# Fitting a nanobody to an AMIN-like domain

A strand surface rich in small, nonpolar side chains poses a chemical problem: a binder must cover it closely while accommodating the charged residues and exposed backbone around it. The target here, the AMIN-like domain-containing (lipo)protein from Arsenicicoccus, offers such a site to a nanobody of 118 residues. All structures and changes in binding described below come from computation, not experiment.

Target sequence: MSALTRRLAAATTALAAVGAVSVTTLPAADAATSCRVRWGSQNKAINLSSPVTGTPVADLRTGHHACYDRVVFELKGRTGATVAGYVGTARSPQVIAVGSRTNLVPMGVKPGQALPTRFSTVRGVVYAGKVDGLDAVGIVTRARLPYRVFVVKGPGANNRVVVDVAHRW

Starting nanobody: QVQLVESGGGLVRPGGSLRLSCAASGSPFIFSRMGWYRQAPGKQRELVARIIFGILTTYADSVKGRFTISRDNAKNAVYLQMNSLKPEDTAVYYCNAGNFLSLTPDYWGQGTQVTVSS

This is the structural model for those sequences.
């Protein structure tokens, strides 16, 4: 056996021993994709049959997470029909437009105002005002990426509309 | 150049049905907002139905339960199924298309006549 073959065998054994945490035998590409999601980037909706309109907003906030950036619309009550989708062309900045029959921003936020967001995936959150009878927000993203939209109950009588934008495909 | 081409208008008796179609040509992108407006003689143009992202629909109160808007994103097309037609539905029907949150002007079709008469 050549010295090179013994060196490669020793390196493999050392990785296996360190990998007693159980991941050292995985292909490097598989290990690098631990945040992989299957959310897709297609148009999405929640509560399409809801008659609810005009629910006030308690808070609009953002957060960075290991596998996604999160935008939260906390409503002071029930959620209404809400739709989201990517808008623009392939060469423009990527924006997820969110439209709702309820409010999406706290009282006093004016069209054109932005949250100070400097995350790697969500680059900005901008209130667009009322558009086509919907309260509307643009979520500026670094690219067309998978996203999800869902509702979480609470706190109390509030409900939270959540938009997560994945860091990768 | 972007063009909206309407079809499916015509003369129909009260209680009858028509299906309007509108296809966009010359567009490099899929419109996120499409809809139908109508204008009767001597009246202002009014919204009939709108669909946003191919999902969220809005209807004028006068047509709810009788008209259905639908979308074919692959064809960049919008449809209006009109059932239980009434004489007051008589108008020129216009296709409208644009993008949600865009500042650019919308596109309009040439209109198709719908006449509901015995």
């Amino acid at each position: 056996m050549s010295a090179l073959t013994r060196r490669l065998a020793a390196a493999t054994t050392a990785l296996a021993a360190v990998g007693a945490v159980s991941v050292t035998t995985l292909p490097a590409a598989d290990a690098a994709t631990s945040c992989r999601v299957r959310w897709g980037s297609q148009n999405k909706a929640i509560n399409l049959s809801s008659p609810v309109t005009g629910t006030p907003v308690a808070d609009l906030r953002t957060g960075h997470h290991a596998c996604y950036d999160r935008v939260v619309f906390e409503l002071k009550g029930r959620t209404g029909a809400t739709v989201a989708g990517y808008v623009g062309t392939a060469r423009s900045p990527q924006v997820i437009a969110v439209g709702s029959r309820t409010n999406l921003v706290p009282m006093g936020v004016k069209p054109g105002q932005a949250l100070p967001t400097r995350f790697s995936t969500v680059r900005g959150v901008v209130y667009a005002g009322k558009v086509d009878g919907l309260d509307a927000v643009g979520i500026v993203t670094r690219a067309r990426l998978p996203y999800r939209v869902f509702v979480v109950k609470g706190p109390g009588a509030n409900n939270r509309v959540v938009v997560d934008v994945a860091h990768r495909w | 150049q972007v063009q909206l081409v309407e079809s499916g208008g015509g003369l129909v008796r009260p209680g009858g049905s028509l299906r309007l179609s509108c296809a966009a040509s010359g567009s490099p992108f899929i419109f996120s907002r499409m809809g139908w407006y109508r204008q009767a003689p001597g009246k202002q143009r009014e919204l009939v139905a709108r669909i946003i992202f191919g999902i969220l629909t809005t209807y004028a109160d006068s047509v709810k339960g009788r008209f259905t808007i639908s979308r074919d994103n692959a064809k960049n097309a919008v449809y209006l199924q009109m059932n239980s037609l009434k004489p007051e539905d008589t108008a020129v029907y216009y296709c409208n298309a644009g993008n949600f949150l865009s500042l650019t002007p919308d596109y309009w079709g040439q209109g198709t006549q719908v006449t509901v008469s015995s």

Numbering runs sequentially along each chain and follows no antibody scheme. Substitutions are always in the binder, and each design is compared with its parent, the best design so far.

Design 1. The substitutions are F to G at position 53 and T to P at 57 in CDR2, and L to E at 101 in CDR3. F53 lies across target N43, V83, A84, G85, V87 and A97, the T57 backbone hydrogen-bonds to target R101, and L101 touches target A97 and V131. As a result of these changes, much predicted affinity is lost. No reliable pose emerges. Glycine removes a ring, proline constrains the backbone and glutamate brings charge to a nonpolar patch, so any of them could be responsible.

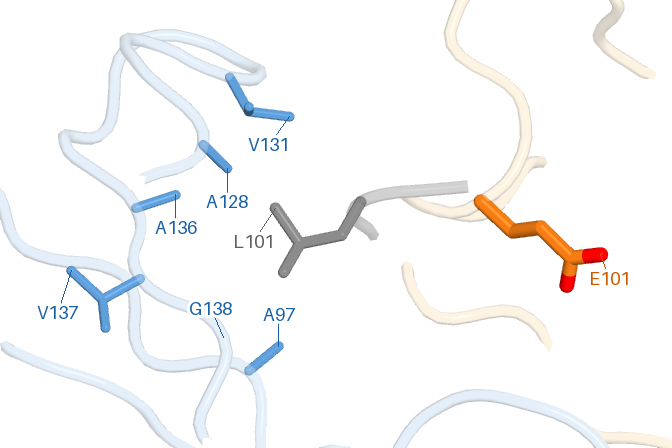
L to E at 101, overlaid on the parent's pose near target A97, V131 and A136, with the old side chain gray, the new one orange and target residues blue. Throughout, dashed lines are the polar contacts of just the one model drawn; the text counts only contacts that most of the models share.

Design 2. In CDR2, L becomes E at position 56 and T becomes M at 57. L56 rests against target V83, R101 and L134, beside the backbone bond from T57. The pair is predicted to destabilize the complex severely. The binder cannot be placed with confidence. Although glutamate could pair with target R101, it probably suits the neighboring valine and leucine poorly; the methionine's share is unknown.

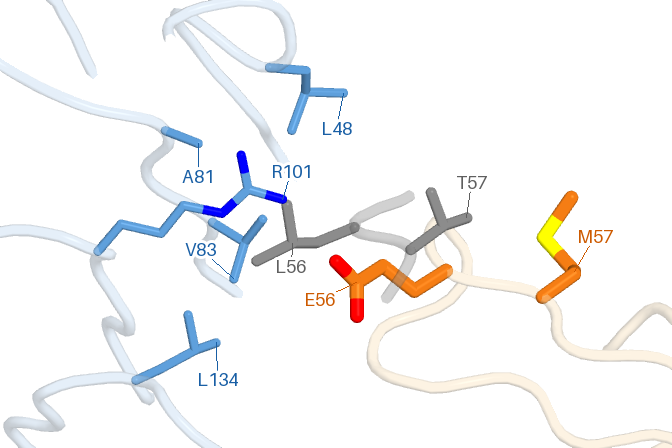
L to E at 56 and T to M at 57, with target V83, R101 and L134.

Design 3. R changes to Y at position 50 in CDR2, and F to N at 100 in CDR3. R50 hydrogen-bonds to the backbone of target D132, while F100 covers target A97, G99, V131, L134 and A136. For this binder, the modelled association is strongly disfavored relative to the parent. Its pose is uncertain. Removing a positive charge beside an aspartate and putting an amide on a nonpolar surface are both plausible causes.

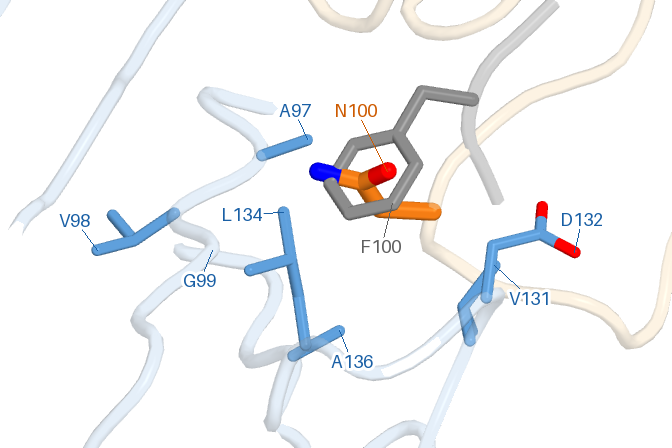
F to N at 100, with target A97, G99, V131, L134 and A136.

Design 4. This design has R to E at position 50, F to L at 53 and F to W at 100. The old residues meet target D132, the V83 to V87 stretch and the patch around A97, respectively. Computed affinity falls sharply. With no dependable pose, the reasons are conjectural: glutamate may repel target D132, and tryptophan may be too bulky.

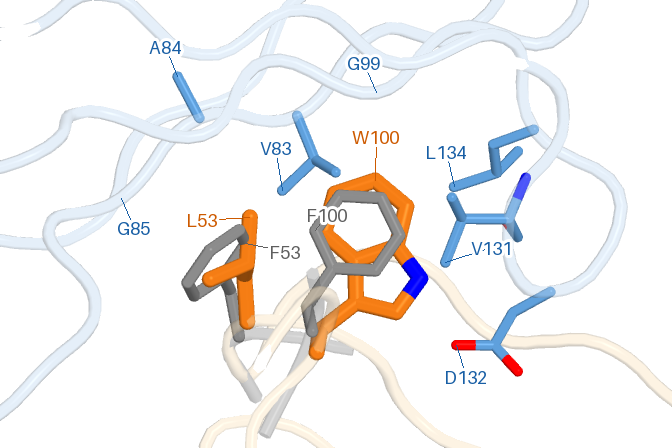
F to W at 100 and F to L at 53, overlaid on the parent's pose near target V83, G85, V131 and L134.

Design 5. CDR2 receives F to L at position 53 and I to L at 55. F53 spans target N43, V83 to G85, V87 and A97, and I55 touches target N43 to A45, L48 and V83. Together the substitutions stabilize the predicted complex, and this design becomes the parent. L53 gives up V87 and A97 but keeps its other contacts, including a backbone hydrogen bond to N43. L55 releases L48, which binder L56 now reaches along with target A81. The leucines may let the loop settle more closely, though neither can be credited alone. Evidently L53 can be tolerated, which points to the other changes in design 4.

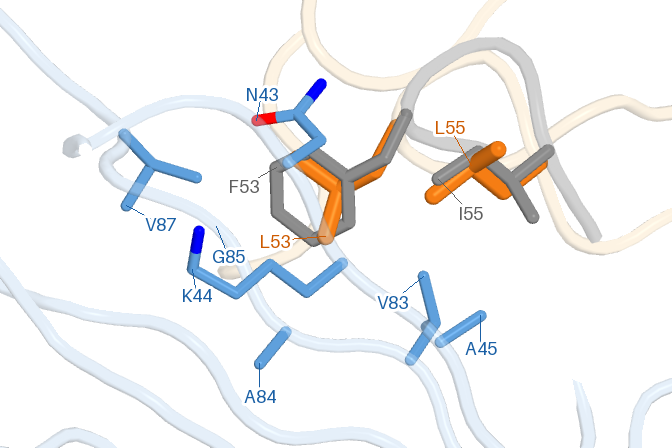
F to L at 53 and I to L at 55, with target N43, K44, A45, V83, A84 and G85.

Design 6. CDR3 receives F to L at position 100, S to R at 102 and T to E at 104. F100 covers the patch from target A97 to A136, whereas S102 and T104 make no lasting contact. The predicted association is favored over the parent's, and all three are carried forward along with L53 and L55. L100 touches only target A97 and V131. R102 lies against V131 and hydrogen-bonds to the K130 backbone, and E104 meets T89. Binder L101 gains target V95 and A128, and R33 gains V131, while L56 loses A81. The smaller residue at 100 may let the loop reseat, but the longer polar side chains could matter as much.

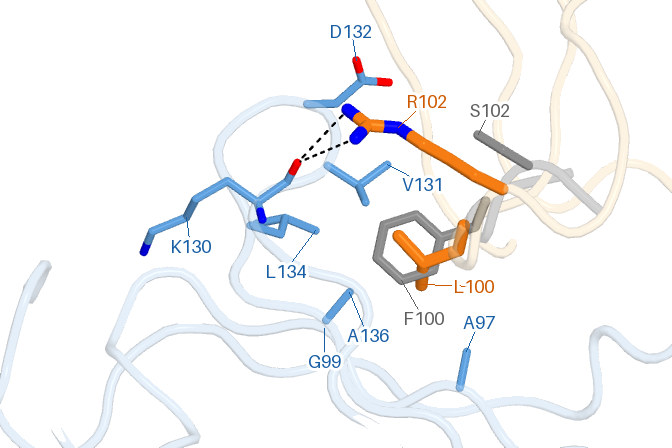
F to L at 100 and S to R at 102, with target A97, K130 and V131.

Design 7. S becomes D at position 32 in CDR1, and L becomes P at 103 in CDR3. S32 touches target V87, and L103 only grazes V87 and S92. As a result, predicted affinity is neither gained nor lost, and the parent is kept. D32 still meets V87, while P103 has no steady partner. Binder N99 loses its hydrogen bond to the V87 backbone, L101 loses V87 and L100 loses V131, suggesting some slack in these contacts.

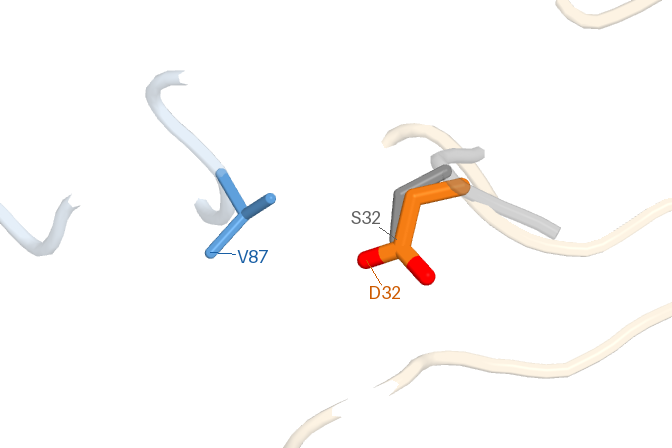
S to D at 32, with target V87.

Design 8. CDR1 takes P to I at position 28, F to Y at 29 and S to D at 32. P28 has no regular contact, F29 brushes target G88 and S32 touches V87. The substitutions leave the computed stability of the complex about unchanged, so none is retained. I28 reaches T89, Y29 rests on G88 and D32 stays against V87. These gains may be offset in CDR3, where N99 and L101 release V87 and E104 releases T89.

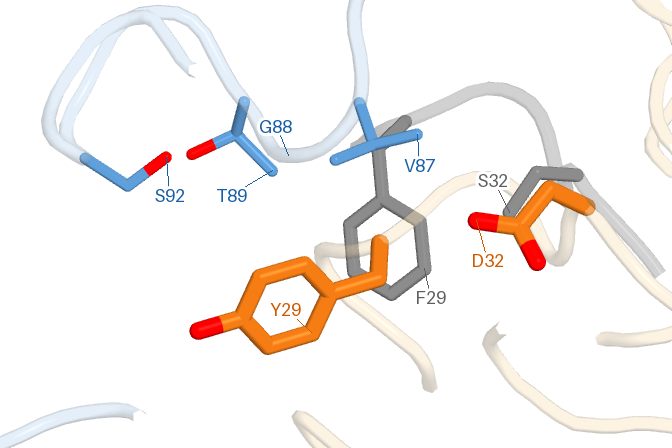
F to Y at 29 and S to D at 32, with target V87, G88, T89 and S92.

Design 9. The changes are S to K at position 32, L to V at 53 and L to P at 55. S32 meets target V87, L53 lies on N43 and V83 to G85, and L55 covers N43 to A45. For this binder, association is predicted to be far less favorable than for the parent. No credible pose is found. Valine shortens the reach at 53 and proline may distort CDR2, although the lysine cannot be excluded as a cause.

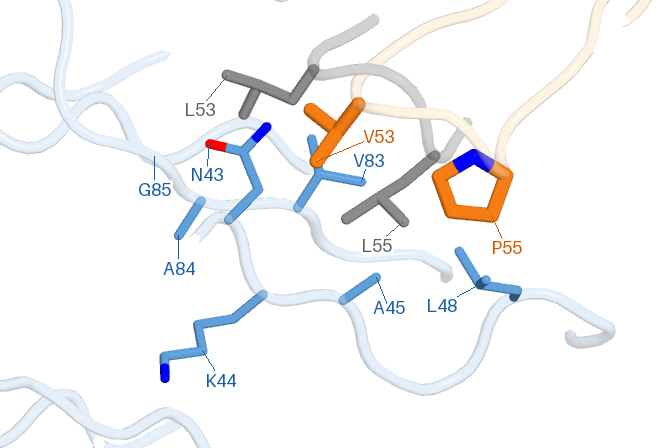
L to V at 53 and L to P at 55, with target N43, K44, A45 and V83.

Design 10. S to D at position 32 and L to P at 103 return, joined by P to I at 105 in CDR3. S32 and, faintly, L103 touch target V87; P105 has no stable contact. Expected affinity stays about level, and the parent stands. D32 keeps V87, P103 skims A128 and V131, and I105 finds no partner, which probably explains its small effect. Elsewhere, binder L55 gains target V83, L56 loses target R101, and N99 and L101 again leave V87.

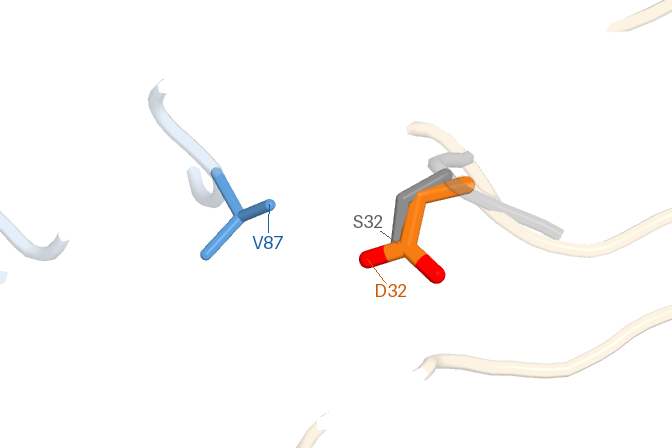
S to D at 32, shown beside target V87.

Design 11. P to I at position 28 is combined with L to P at 103. P28 lacks a steady contact, and L103 lightly touches target V87 and S92. The combination destabilizes the modelled complex. I28 only brushes A90, P103 holds no contact, and binder S32, N99 and L101 all lose V87. Both substitutions were tolerated in designs containing D32, and the contacts do not clearly explain the difference.

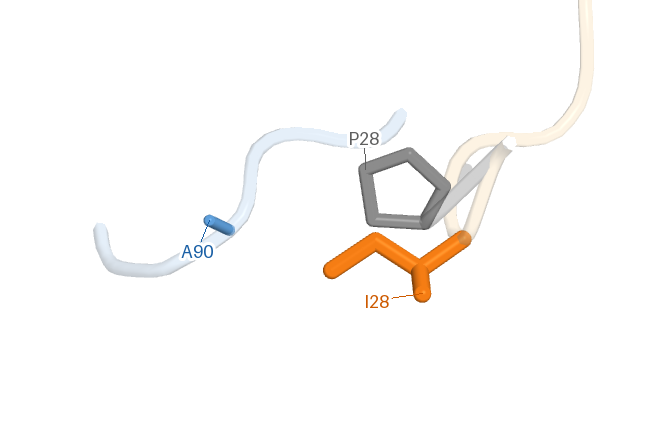
P to I at 28, with target A90.

Design 12. R becomes Q at position 33 in CDR1, R becomes N at 50, and L becomes M at 55. In the parent both arginines form salt bridges with target D132, and L55 covers N43 to A45. The computed association is heavily disfavored relative to the parent. Q33 scarcely reaches D132, N50 offers it a neutral hydrogen bond, and binder N99 loses its bond to V87. Since M55 keeps the leucine's contacts, the missing salt bridges are the likelier cause.

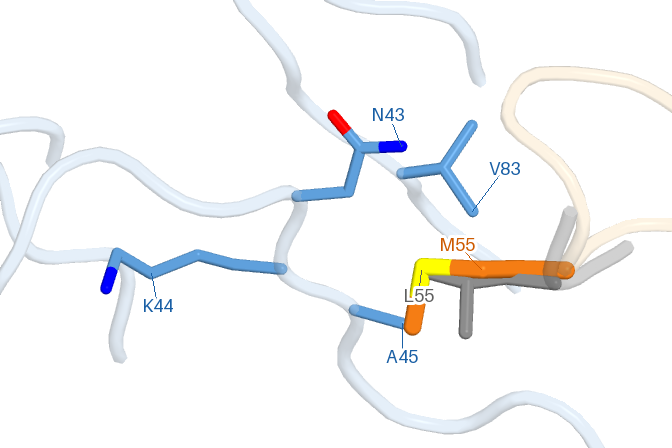
L to M at 55, with target N43, K44, A45 and V83.

Design 13. S to D at position 32 is paired with N to L at 99 in CDR3. S32 touches target V87, and N99 hydrogen-bonds to its backbone. Predicted affinity neither rises nor falls appreciably, and the parent remains. Neither new residue holds a contact. Binder T57 also loses its bond to target R101, L100 loses V131 and L101 loses V87. The N99 bond thus seems dispensable, perhaps because water can replace it.

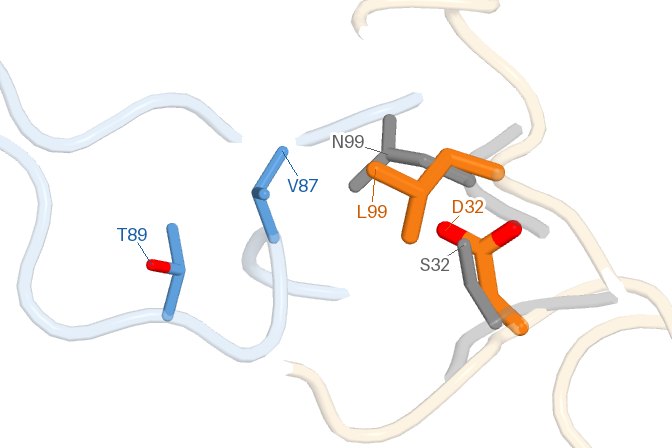
N to L at 99 and S to D at 32, with target V87 and T89.

Design 14. F changes to I at position 29, and L to V at 55. F29 grazes target G88, and L55 lies along N43 to A45. The predicted outcome is a greatly destabilized complex. I29 rests on G88, but V55 abandons its stretch for target L48. Binder T58 loses a hydrogen bond to target R101, and L101 loses V95 and V137. The shorter side chain at 55 may shift the whole binder, though the effect of I29 is not separated.

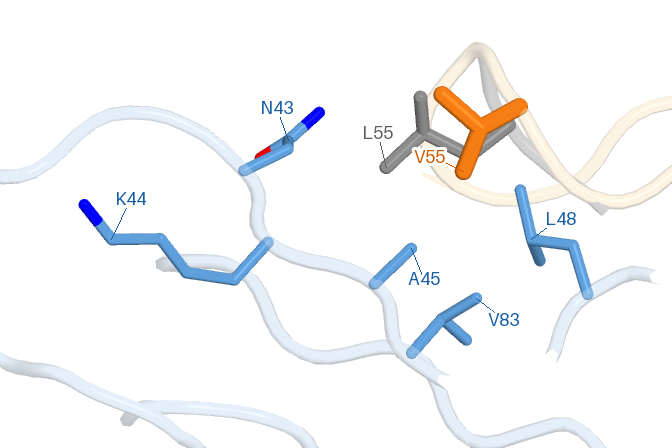
L to V at 55, with target N43, K44, A45 and L48.

Design 15. The substitutions are L to F at position 53, N to Y at 99 and L to P at 101. L53 sits on target N43 and V83 to G85, and N99 bonds to V87. L101 spreads over V87, V95, A97, A128 and A136 to G138. For this binder, the expected association falls far behind the parent's. F53 recovers V87 and A97, but Y99 only skims V131 and P101 retains just A128. Binder R102 exchanges its bond to K130 for a salt bridge with D132, while S32 and E104 lose their contacts. Uncovering the nonpolar patch under L101 is probably the main cost.

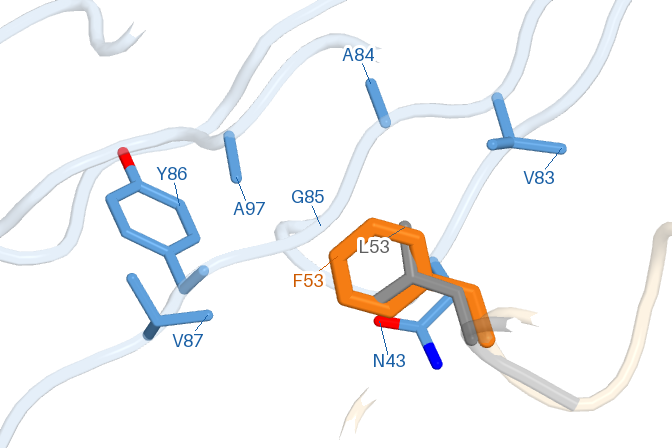
L to F at 53, with target N43, V83, G85, V87 and A97.

Design 16. This design combines S to D at position 32, N to L at 99 and L to P at 103, where the old residues all meet target V87, L103 only faintly. Modelled affinity is essentially the same, and the parent is unchanged. D32 touches V87, while L99 and P103 have no lasting partners. Binder L101 loses V87, and L100 loses both A97 and V131, which suggests that L100's own contacts are not essential.

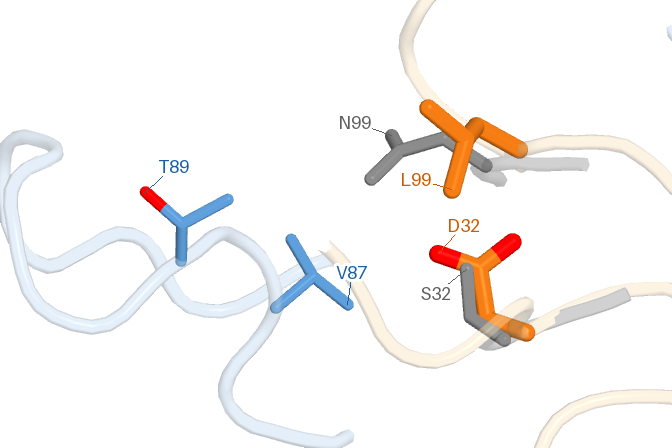
S to D at 32 and N to L at 99, with target V87 and T89.

Design 17. R becomes D at position 33, and T becomes H at 58 in CDR2. R33 touches target V131 and forms a salt bridge with D132, and T58 hydrogen-bonds to target R101. The changes are predicted to destabilize the complex greatly. No trustworthy pose results. Repulsion between D33 and target D132 is a likely reason, and histidine may also fit poorly beside the arginine.

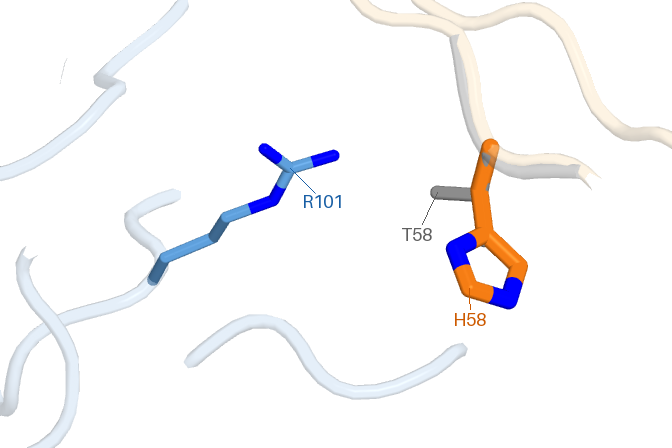
T to H at 58, overlaid on the parent's pose near target R101.

The best design overall is design 6, which carries L53, L55, L100, R102 and E104. Its interface is modelled with confidence, and its predicted binding is far better than that of the starting nanobody.

Final nanobody: QVQLVESGGGLVRPGGSLRLSCAASGSPFIFSRMGWYRQAPGKQRELVARIILGLLTTYADSVKGRFTISRDNAKNAVYLQMNSLKPEDTAVYYCNAGNLLRLEPDYWGQGTQVTVSS

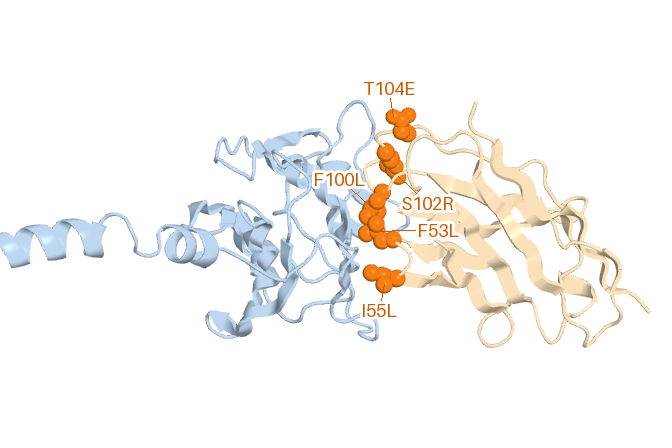
The whole final complex, with the target pale blue, the binder pale orange and side chains that differ from the start as orange spheres.

The predictions favor leucines over this target's nonpolar surface. Binder L53, L55 and L56 cover target N43 to A45, L48, V83 to G85 and L134, while L101 covers the patch formed by V95, A97, A128 and A136 to G138, with L100 alongside. Positive charge is favored at the rim, where binder R33 and R50 pair with target D132. Binder R102 bonds to the target's K130 backbone, and T57 and T58 bond to target R101. Positions 32, 99, 103 and 105 appear more permissive, though changes there bring no predicted gain.

Because the substitutions were made in groups, the warnings are inferences. The predictions argue against removing or reversing the charges at 33 and 50, placing acids at 56 or 101, shortening the side chains at 53 or 55, putting asparagine or tryptophan at 100, and introducing proline at 55, 57 or 101.